The binder, a nanobody, covered a largely helical surface of a four helix bundle protein from Bacteroidota, where lysine and arginine side chains lay beside a small nonpolar patch. All structures and binding outcomes were computed from models of the complex, and none was measured.

Target sequence: MRRVDFSAAAKAEKQMIDLSVQILQFTKNFSETKPGNYLRKRLLECGVAPVINLGEAMVAKEDKEHMLKISLCMKDLKETIALLKMAARGAVNTEPDDLKSASEKCRDVIVILTQASQD

Starting nanobody: QVQLQESGGGLVQAGGSLRLSCTASGRTDGIDFMGWFRQAPGKEREFVATVEWDDGDTDYADSVKGRFTISRDNAKNTVYLQMNSLKPEDTAVYYCAALVLSPDIPHGFNLYWGQGTQVTVSS

This is the structural model for those sequences.
Amino acid sequence: MRRVDFSAAAKAEKQMIDLSVQILQFTKNFSETKPGNYLRKRLLECGVAPVINLGEAMVAKEDKEHMLKISLCMKDLKETIALLKMAARGAVNTEPDDLKSASEKCRDVIVILTQASQD
Amino acid sequence: QVQLQESGGGLVQAGGSLRLSCTASGRTDGIDFMGWFRQAPGKEREFVATVEWDDGDTDYADSVKGRFTISRDNAKNTVYLQMNSLKPEDTAVYYCAALVLSPDIPHGFNLYWGQGTQVTVSS
């Protein structure tokens, strides 16, 4: 496992920001029920966490810390996929295509970071 | 270390049907999804259809909805694409894709591609 270079990080960051914008836009329409409010909160949190962890990874001096933060980015993105599946099956007032688009972007970013981390 | 083997491509007249198959072999634990993409001459590779491996949820490009059906056989690590009502616009190389958990990168995914199978639809 190797450090992610700045070019790959910039590509991942752009996609993470686009994902965050998508999540902000469609979570506004979530039903104001206990499940809808929970999923809105969790999705908004997960939409920011990967960007923060990527930023921390890129300033980490030790390779072990860098690699840990990169893996946390991917873990948060996988959790986002799970939350999007819950939103798809819950009555939370959202367009299925919006949820699928966000899930695809999560997977795309995980692939980018995986490829950039391989020796 | 995943190999994808496509089959089922060929030449067919417009309105006809073809069935593509793709079998994954090697380190196939942790498949997230499998699916199909296509690339026509002079065009970028485009999404056609996917199926999520655990729950069977499917997704289709608008251009193929109602005509193509994706299905899976988890026991055989195989995905199928039934292509009906084929049009000349469907002419392309069809690539199987699989997203698989990385054995080496925690929480990572590797994307694997097949070599492609030619589908040609004559007018």
């Amino acid at each position: 496992m190797r450090r992610v270079d700045f070019s790959a990080a910039a590509k991942a960051e752009k996609q993470m920001i686009d994902l965050s914008v998508q999540i902000l836009q469609f979570t506004k329409n979530f039903s104001e029920t206990k499940p809808g409010n929970y999923l809105r909160k969790r999705l908004l949190e997960c939409g920011v966490a990967p960007v923060i962890n990527l930023g921390e990874a890129m300033v980490a001096k030790e390779d072990k810390e860098h690699m840990l933060k990169i893996s946390l980015c991917m873990k948060d993105l996988k959790e986002t996929i799970a939350l999007l599946k819950m939103a798809a099956r819950g009555a939370v007032n959202t367009e299925p295509d919006d949820l699928k688009s966000a899930s695809e972007k999560c997977r795309d970013v995980i692939v980018i970071l995986t490829q950039a981390s391989q020796d | 270390q995943v190999q994808l083997q496509e089959s089922g491509g060929g030449l067919v007249q417009a309105g006809g049907s073809l069935r593509l198959s793709c079998t994954a072999s090697g380190r196939t634990d942790g498949i997230d999804f499998m699916g199909w993409f296509r690339q026509a001459p002079g065009k970028e590779r485009e999404f056609v259809a996917t199926v999520e491996w655990d729950d069977g949820d499917t997704d289709y490009a608008d251009s193929v909805k109602g005509r193509f059906t994706i299905s899976r056989d988890n026991a055989k690590n195989t995905v199928y694409l039934q292509m009906n009502s084929l049009k000349p616009e469907d002419t392309a190389v069809y690539y199987c894709a699989a997203l698989v958990l990385s054995p080496d990168i925690p929480h990572g995914f590797n994307l694997y591609w097949g070599q492609g199978t030619q589908v040609t639809v004559s007018s």

Numbering is sequential along each chain, not by an antibody scheme. Residues belong to the binder unless marked as the target's.

## Trial 1: N110Y

N110, in CDR3, hydrogen-bonded to target Q118 and was swapped for tyrosine. Predicted binding was greatly reduced, and the starting design was kept. The variant could not be placed reliably, so any role for the hydrogen bond in this background remained conjecture.

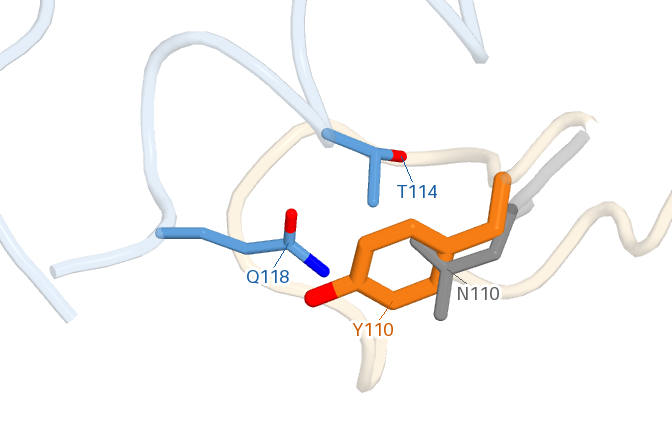
N110Y overlaid on the earlier pose, with the old side chain gray, the new one orange, and target T114 and Q118 blue. These views use one predicted model apiece and draw its polar contacts as dashes; the text counts only contacts that most of the models share.

## Trial 2: D55S, S102P, F109L

D55 in CDR2 formed a salt bridge with target R89. In CDR3, S102 grazed target T114, while F109 lay against target K78 and I110 and made a backbone hydrogen bond to target T114. The three swaps were predicted to be very damaging and were dropped. No dependable complex emerged. Losing a charge, stiffening the loop or removing the ring could each have contributed.

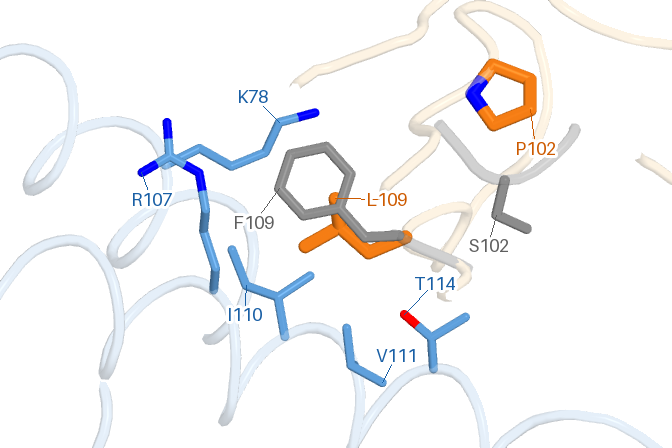
F109L and S102P overlaid on the earlier pose, near target K78, I110 and T114.

## Trial 3: S102N

S102, with its marginal contact to target T114, was swapped alone for asparagine. Computed binding went up, making this the best design so far. N102 had no stable partner, but D57 gained a salt bridge to target K100, P106 a backbone hydrogen bond to target S71, and W113 a hydrogen bond to target Q115. H107 lost its packing against target S71. The benefit was probably indirect, perhaps through a change in loop shape.

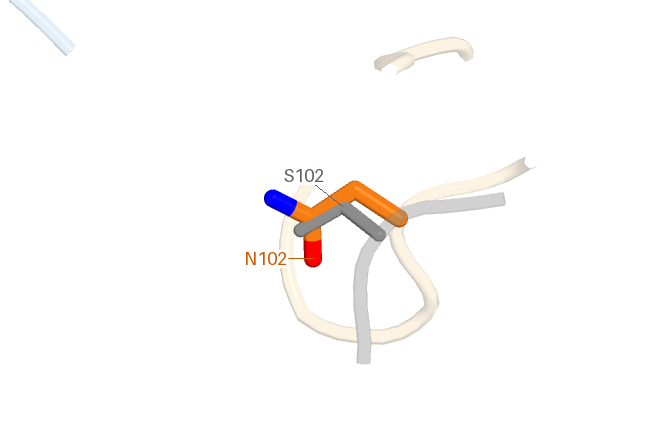
S102N, with the old binder overlaid on the new pose and no target residue near enough to draw.

## Trial 4: F109Y

The swap added a hydroxyl to F109, whose ring rested against target M74, K78 and I110. It was predicted to be tolerated, with no clear gain, and phenylalanine stayed. Y109 kept the contacts with target M74 and K78 but not I110, suggesting that the shared ring did the useful work.

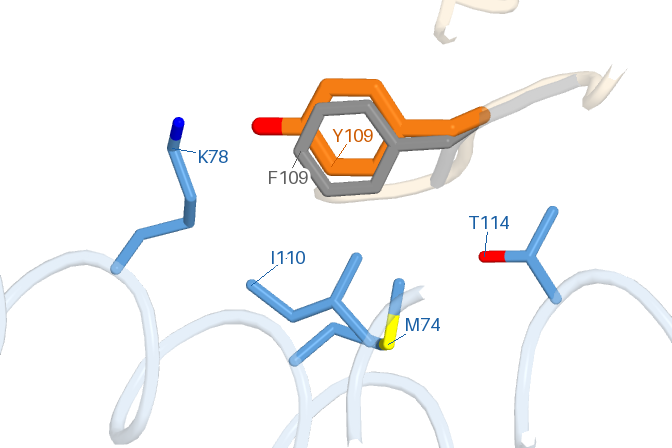
F109Y beside target M74, K78, I110 and T114.

## Trial 5: D54S, L101E, H107Y

Neither D54 in CDR2 nor L101 in CDR3 touched the target consistently, whereas H107 in CDR3 leaned on target K75. The variant outperformed the best design so far in silico, and all three swaps were carried forward. Y107 still met target K75, and S54 and E101 found no lasting partners. E52 lost packing against target R107, as did F109 against target I110. These contacts did not explain the gain.

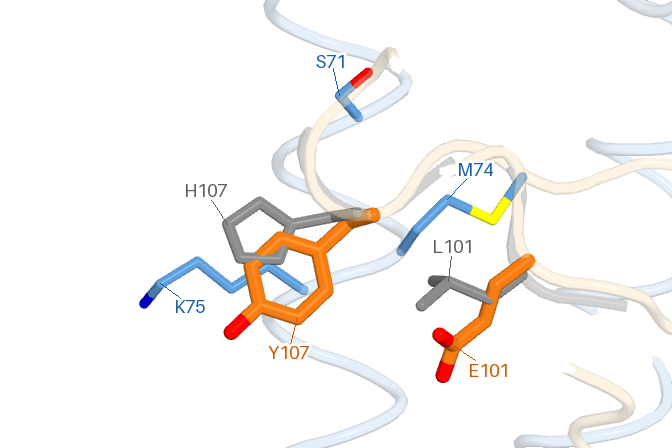
H107Y and L101E, with target S71, M74 and K75.

## Trial 6: F33P, T58V, F109V

F33 in CDR1 covered target R107 and V111, T58 in CDR2 made a backbone hydrogen bond to target K100, and F109 contacted target M74 and K78. Computed binding went down steeply, and the swaps were discarded. Modelling gave no trustworthy arrangement. Removing two interface rings was a plausible cause, although proline or valine might also have disturbed the backbone.

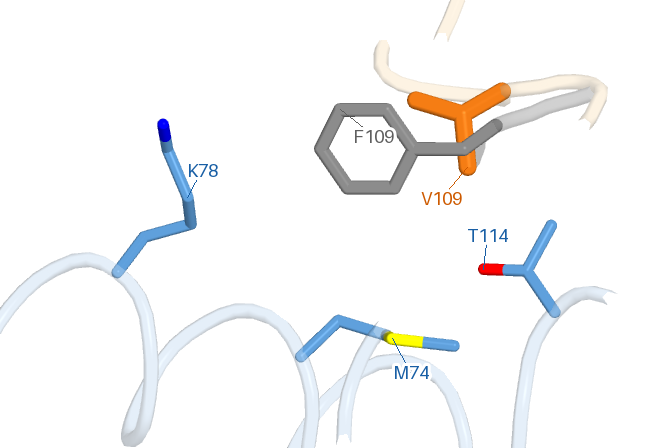
F109V overlaid on the earlier pose, near target M74, K78 and T114.

## Trial 7: E52D, D104R, N110Y

E52 in CDR2 formed salt bridges with target K85 and R107. D104 in CDR3 had no regular partner, and N110 now only brushed target T114 and Q118. The combination was predicted to be advantageous and became the best design so far.

The shorter D52 kept both bridges, R104 made no persistent contact, and Y110 remained peripheral. D59 gained a hydrogen bond to target S103, and Y107 reached target M74. A shorter acid may have let CDR2 sit closer, but no swap was isolated. N110Y, predicted to be very harmful alone in the starting design, thus appeared to depend on its background.

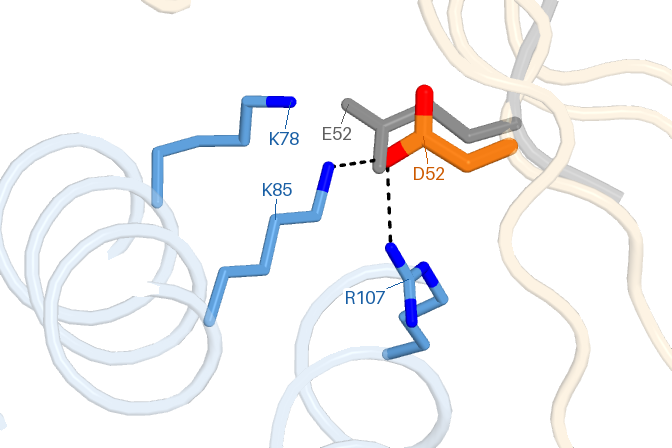
E52D with target K78, K85 and R107.

## Trial 8: D55N, Y107F, L111I

D55 paired with target K85, and Y107 lay over target M74 and K75. L111 in CDR3 contacted target V111, T114 and Q115, with a backbone hydrogen bond to target Q118. The variant underperformed badly in silico and was set aside.

Neutral N55 scarcely reached target K85, F107 lost target M74, and I111 kept leucine's contacts. K65 gained a salt bridge to target D97, but D57 lost its bridge to target K100 and F37 its contact with target V111. Weaker charge pairing was one likely contributor.

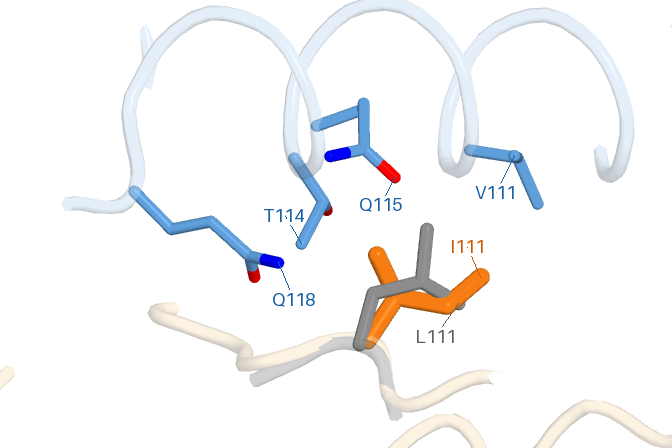
L111I with target V111, T114, Q115 and Q118.

## Trial 9: D52E, I105V, Y107H

D52 bridged target K85 and R107, I105 in CDR3 skimmed target M1 and S71, and Y107 contacted target M74 and K75. Predicted binding was much reduced, so none of the swaps was kept. E52 held both bridges, V105 grazed only target M1, and H107 retained only target K75. D57 gained a bridge to target R107, while D59 lost its hydrogen bond to target S103. Undoing the contacts gained in trial 7 may have caused the decline.

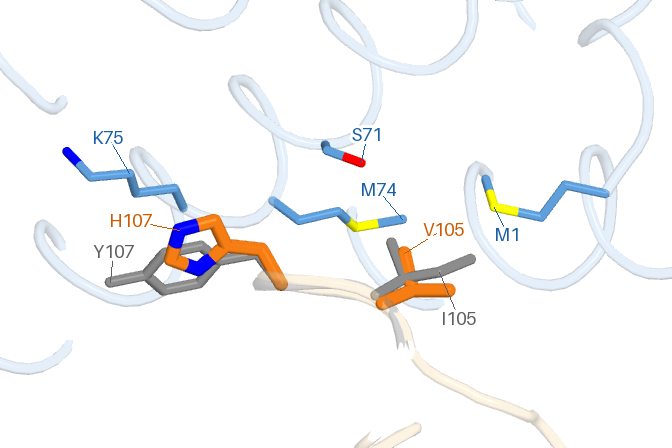
Y107H and I105V with target M1, S71, M74 and K75.

## Trial 10: D32L, D57T, L111E

D32 in CDR1 and D57 in CDR2 formed salt bridges with target K78 and K100, respectively, and L111 sat against target V111, T114 and Q115. Together the swaps were predicted to be severely harmful and were rejected. No reliable binding geometry was found. Removing two paired acids and placing a charge against a partly nonpolar patch were both plausible liabilities.

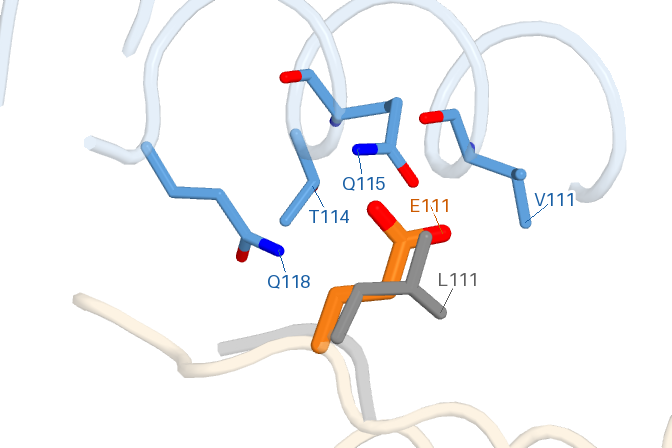
L111E overlaid on the earlier pose, near target V111, T114, Q115 and Q118.

## Trial 11: Y107G

This swap removed the side chain that rested on target M74 and K75. Computed binding went down, and tyrosine was retained. G107 made only glancing contact with target S71, M74 and K75, and the hydrogen bond from D59 to target S103 disappeared. The ring probably supplied useful packing against the methionine and the lysine's carbon chain, and glycine may also have loosened the loop.

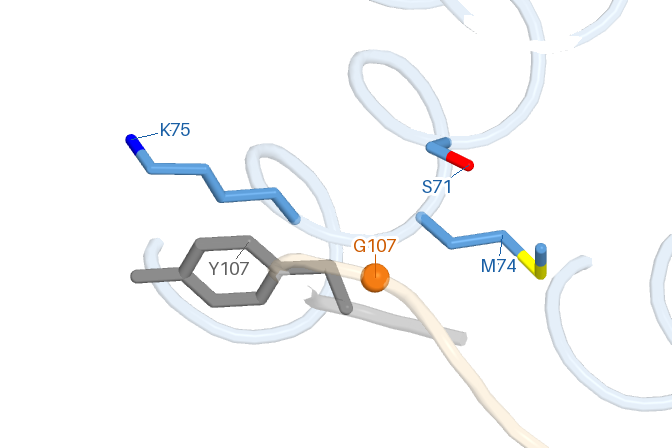
Y107G with target S71, M74 and K75.

## Trial 12: L111V

L111, which contacted target V111, T114 and Q115, was shortened to valine. Predicted binding was improved, giving a new best design so far. The valine no longer reached target V111 but kept target T114 and Q115 and the backbone hydrogen bond to target Q118. In CDR2, D57 gained packing against target K85, and D59 against target S103. The smaller side chain may have let the whole binder settle more snugly.

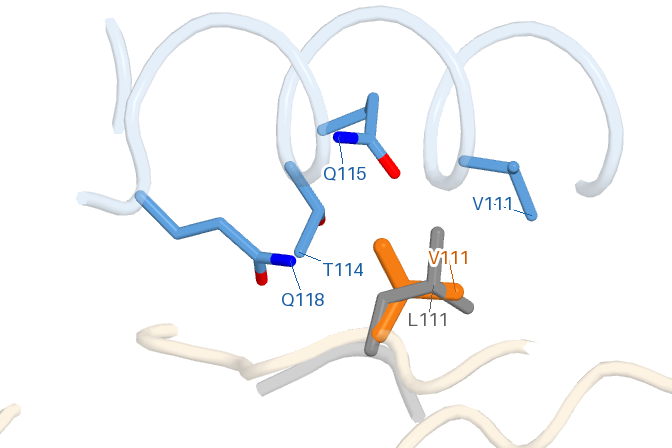
L111V with target V111, T114, Q115 and Q118.

## Trial 13: L99F

L99 in CDR3, nestled against target I110 and T114, was enlarged to phenylalanine. The swap was predicted to be highly damaging, and leucine stayed. F99 met target V111 and T114. F33 and F109 gained target I110 but lost target R107 and M74, respectively. F47 lost target D108, and D62 came near the like-charged target E104. The bulkier ring apparently pushed the interface out of register.

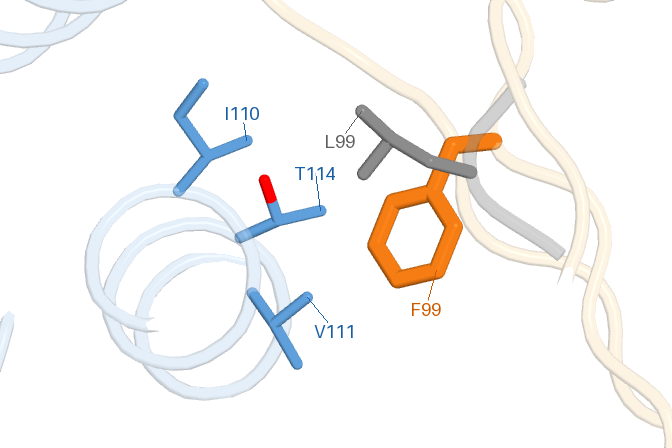
L99F with target I110, V111 and T114.

## Trial 14: D59F, Y107I, Y110F

D59 in CDR2 bridged target K100 and R107, hydrogen-bonded to target S103 and touched target E104. Y107 covered target M74, K75 and K78, while Y110 brushed target T114 and Q118. This variant underperformed by a wide margin in silico and was not kept.

F59 had the same neighbours without the polar bonds, I107 shifted to target M1 and S71, and F110 stayed peripheral. D57 also lost its packing against target K85. Loss of the aspartate's network probably mattered, though its effect could not be separated from the other changes.

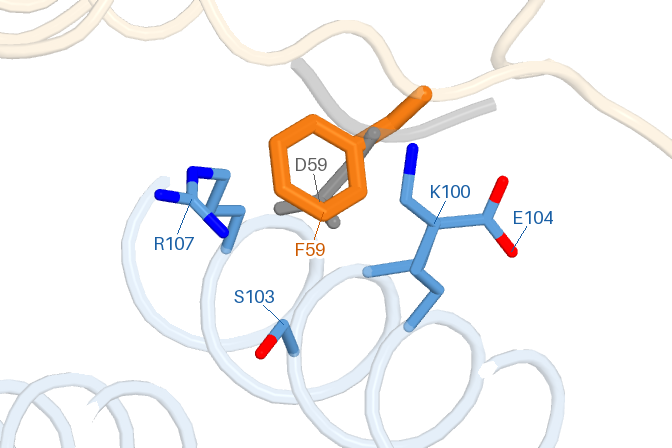
D59F with target K100, S103, E104 and R107.

## Trial 15: Y107H, Y110R, V111L

Y107 lay across target M74, K75 and K78, Y110 lightly touched target T114 and Q118, and binder V111 met target T114 and Q115. Predicted binding was reduced, and the swaps were dropped. H107 kept only target K75, R110 added a faint contact with target D119, and L111 regained target V111. P106 gained a backbone hydrogen bond to target S71, but D57 lost packing against target K85, and D59 against target S103 and E104. This largely mirrored trial 12, consistent with leucine holding CDR2 slightly away, although the other swaps may have contributed.

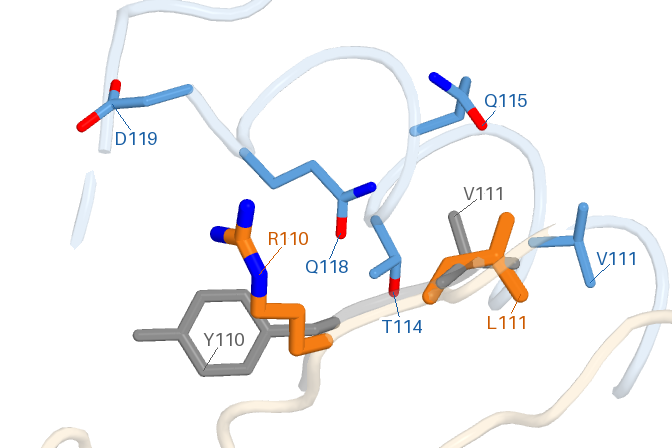
V111L and Y110R with target V111, T114, Q115, Q118 and D119.

## The resulting design

The best design overall came from trial 12. It carried E52D, D54S, L101E, S102N, D104R, H107Y, N110Y and L111V, far outperformed the start in silico, and had a confidently modelled interface.

Final sequence: QVQLQESGGGLVQAGGSLRLSCTASGRTDGIDFMGWFRQAPGKEREFVATVDWSDGDTDYADSVKGRFTISRDNAKNTVYLQMNSLKPEDTAVYYCAALVENPRIPYGFYVYWGQGTQVTVSS

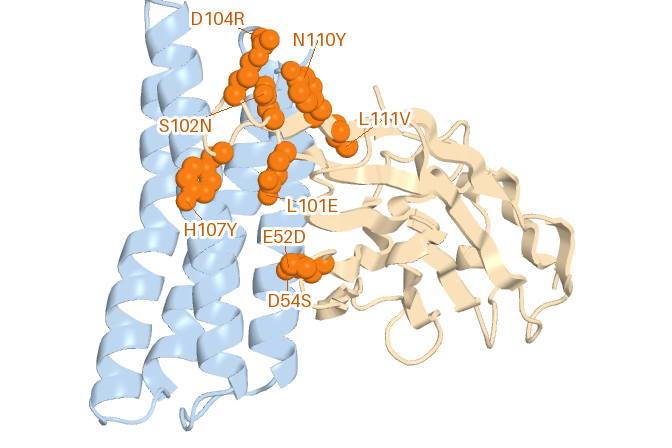
The final complex, with the target pale blue, the binder pale orange and side chains that differ from the start as orange spheres.

The predictions favored aspartates facing the target's basic residues: D32 at target K78, D52 at target K85 and R107, D55 at target K85, D57 at target K100, and D59 at target K100 and R107. Every variant removing one of these charges fared far worse in silico, though always alongside other swaps. F33 and framework residues F37 and W113 gathered around target V111, while E44 and F47 extended the interface to target K11 and D108, respectively.

In CDR3, the predictions favored tyrosine at 107 and phenylalanine or tyrosine at 109, over target M74 and the neighbouring lysines. Near target T114 they preferred modest aliphatic side chains, leucine at 99 and valine at 111, and asparagine at 102 seemed to help indirectly. They argued against neutralizing the paired acids, removing the rings at 33, 107 or 109, adding bulk at 99, or placing a larger or charged side chain at 111.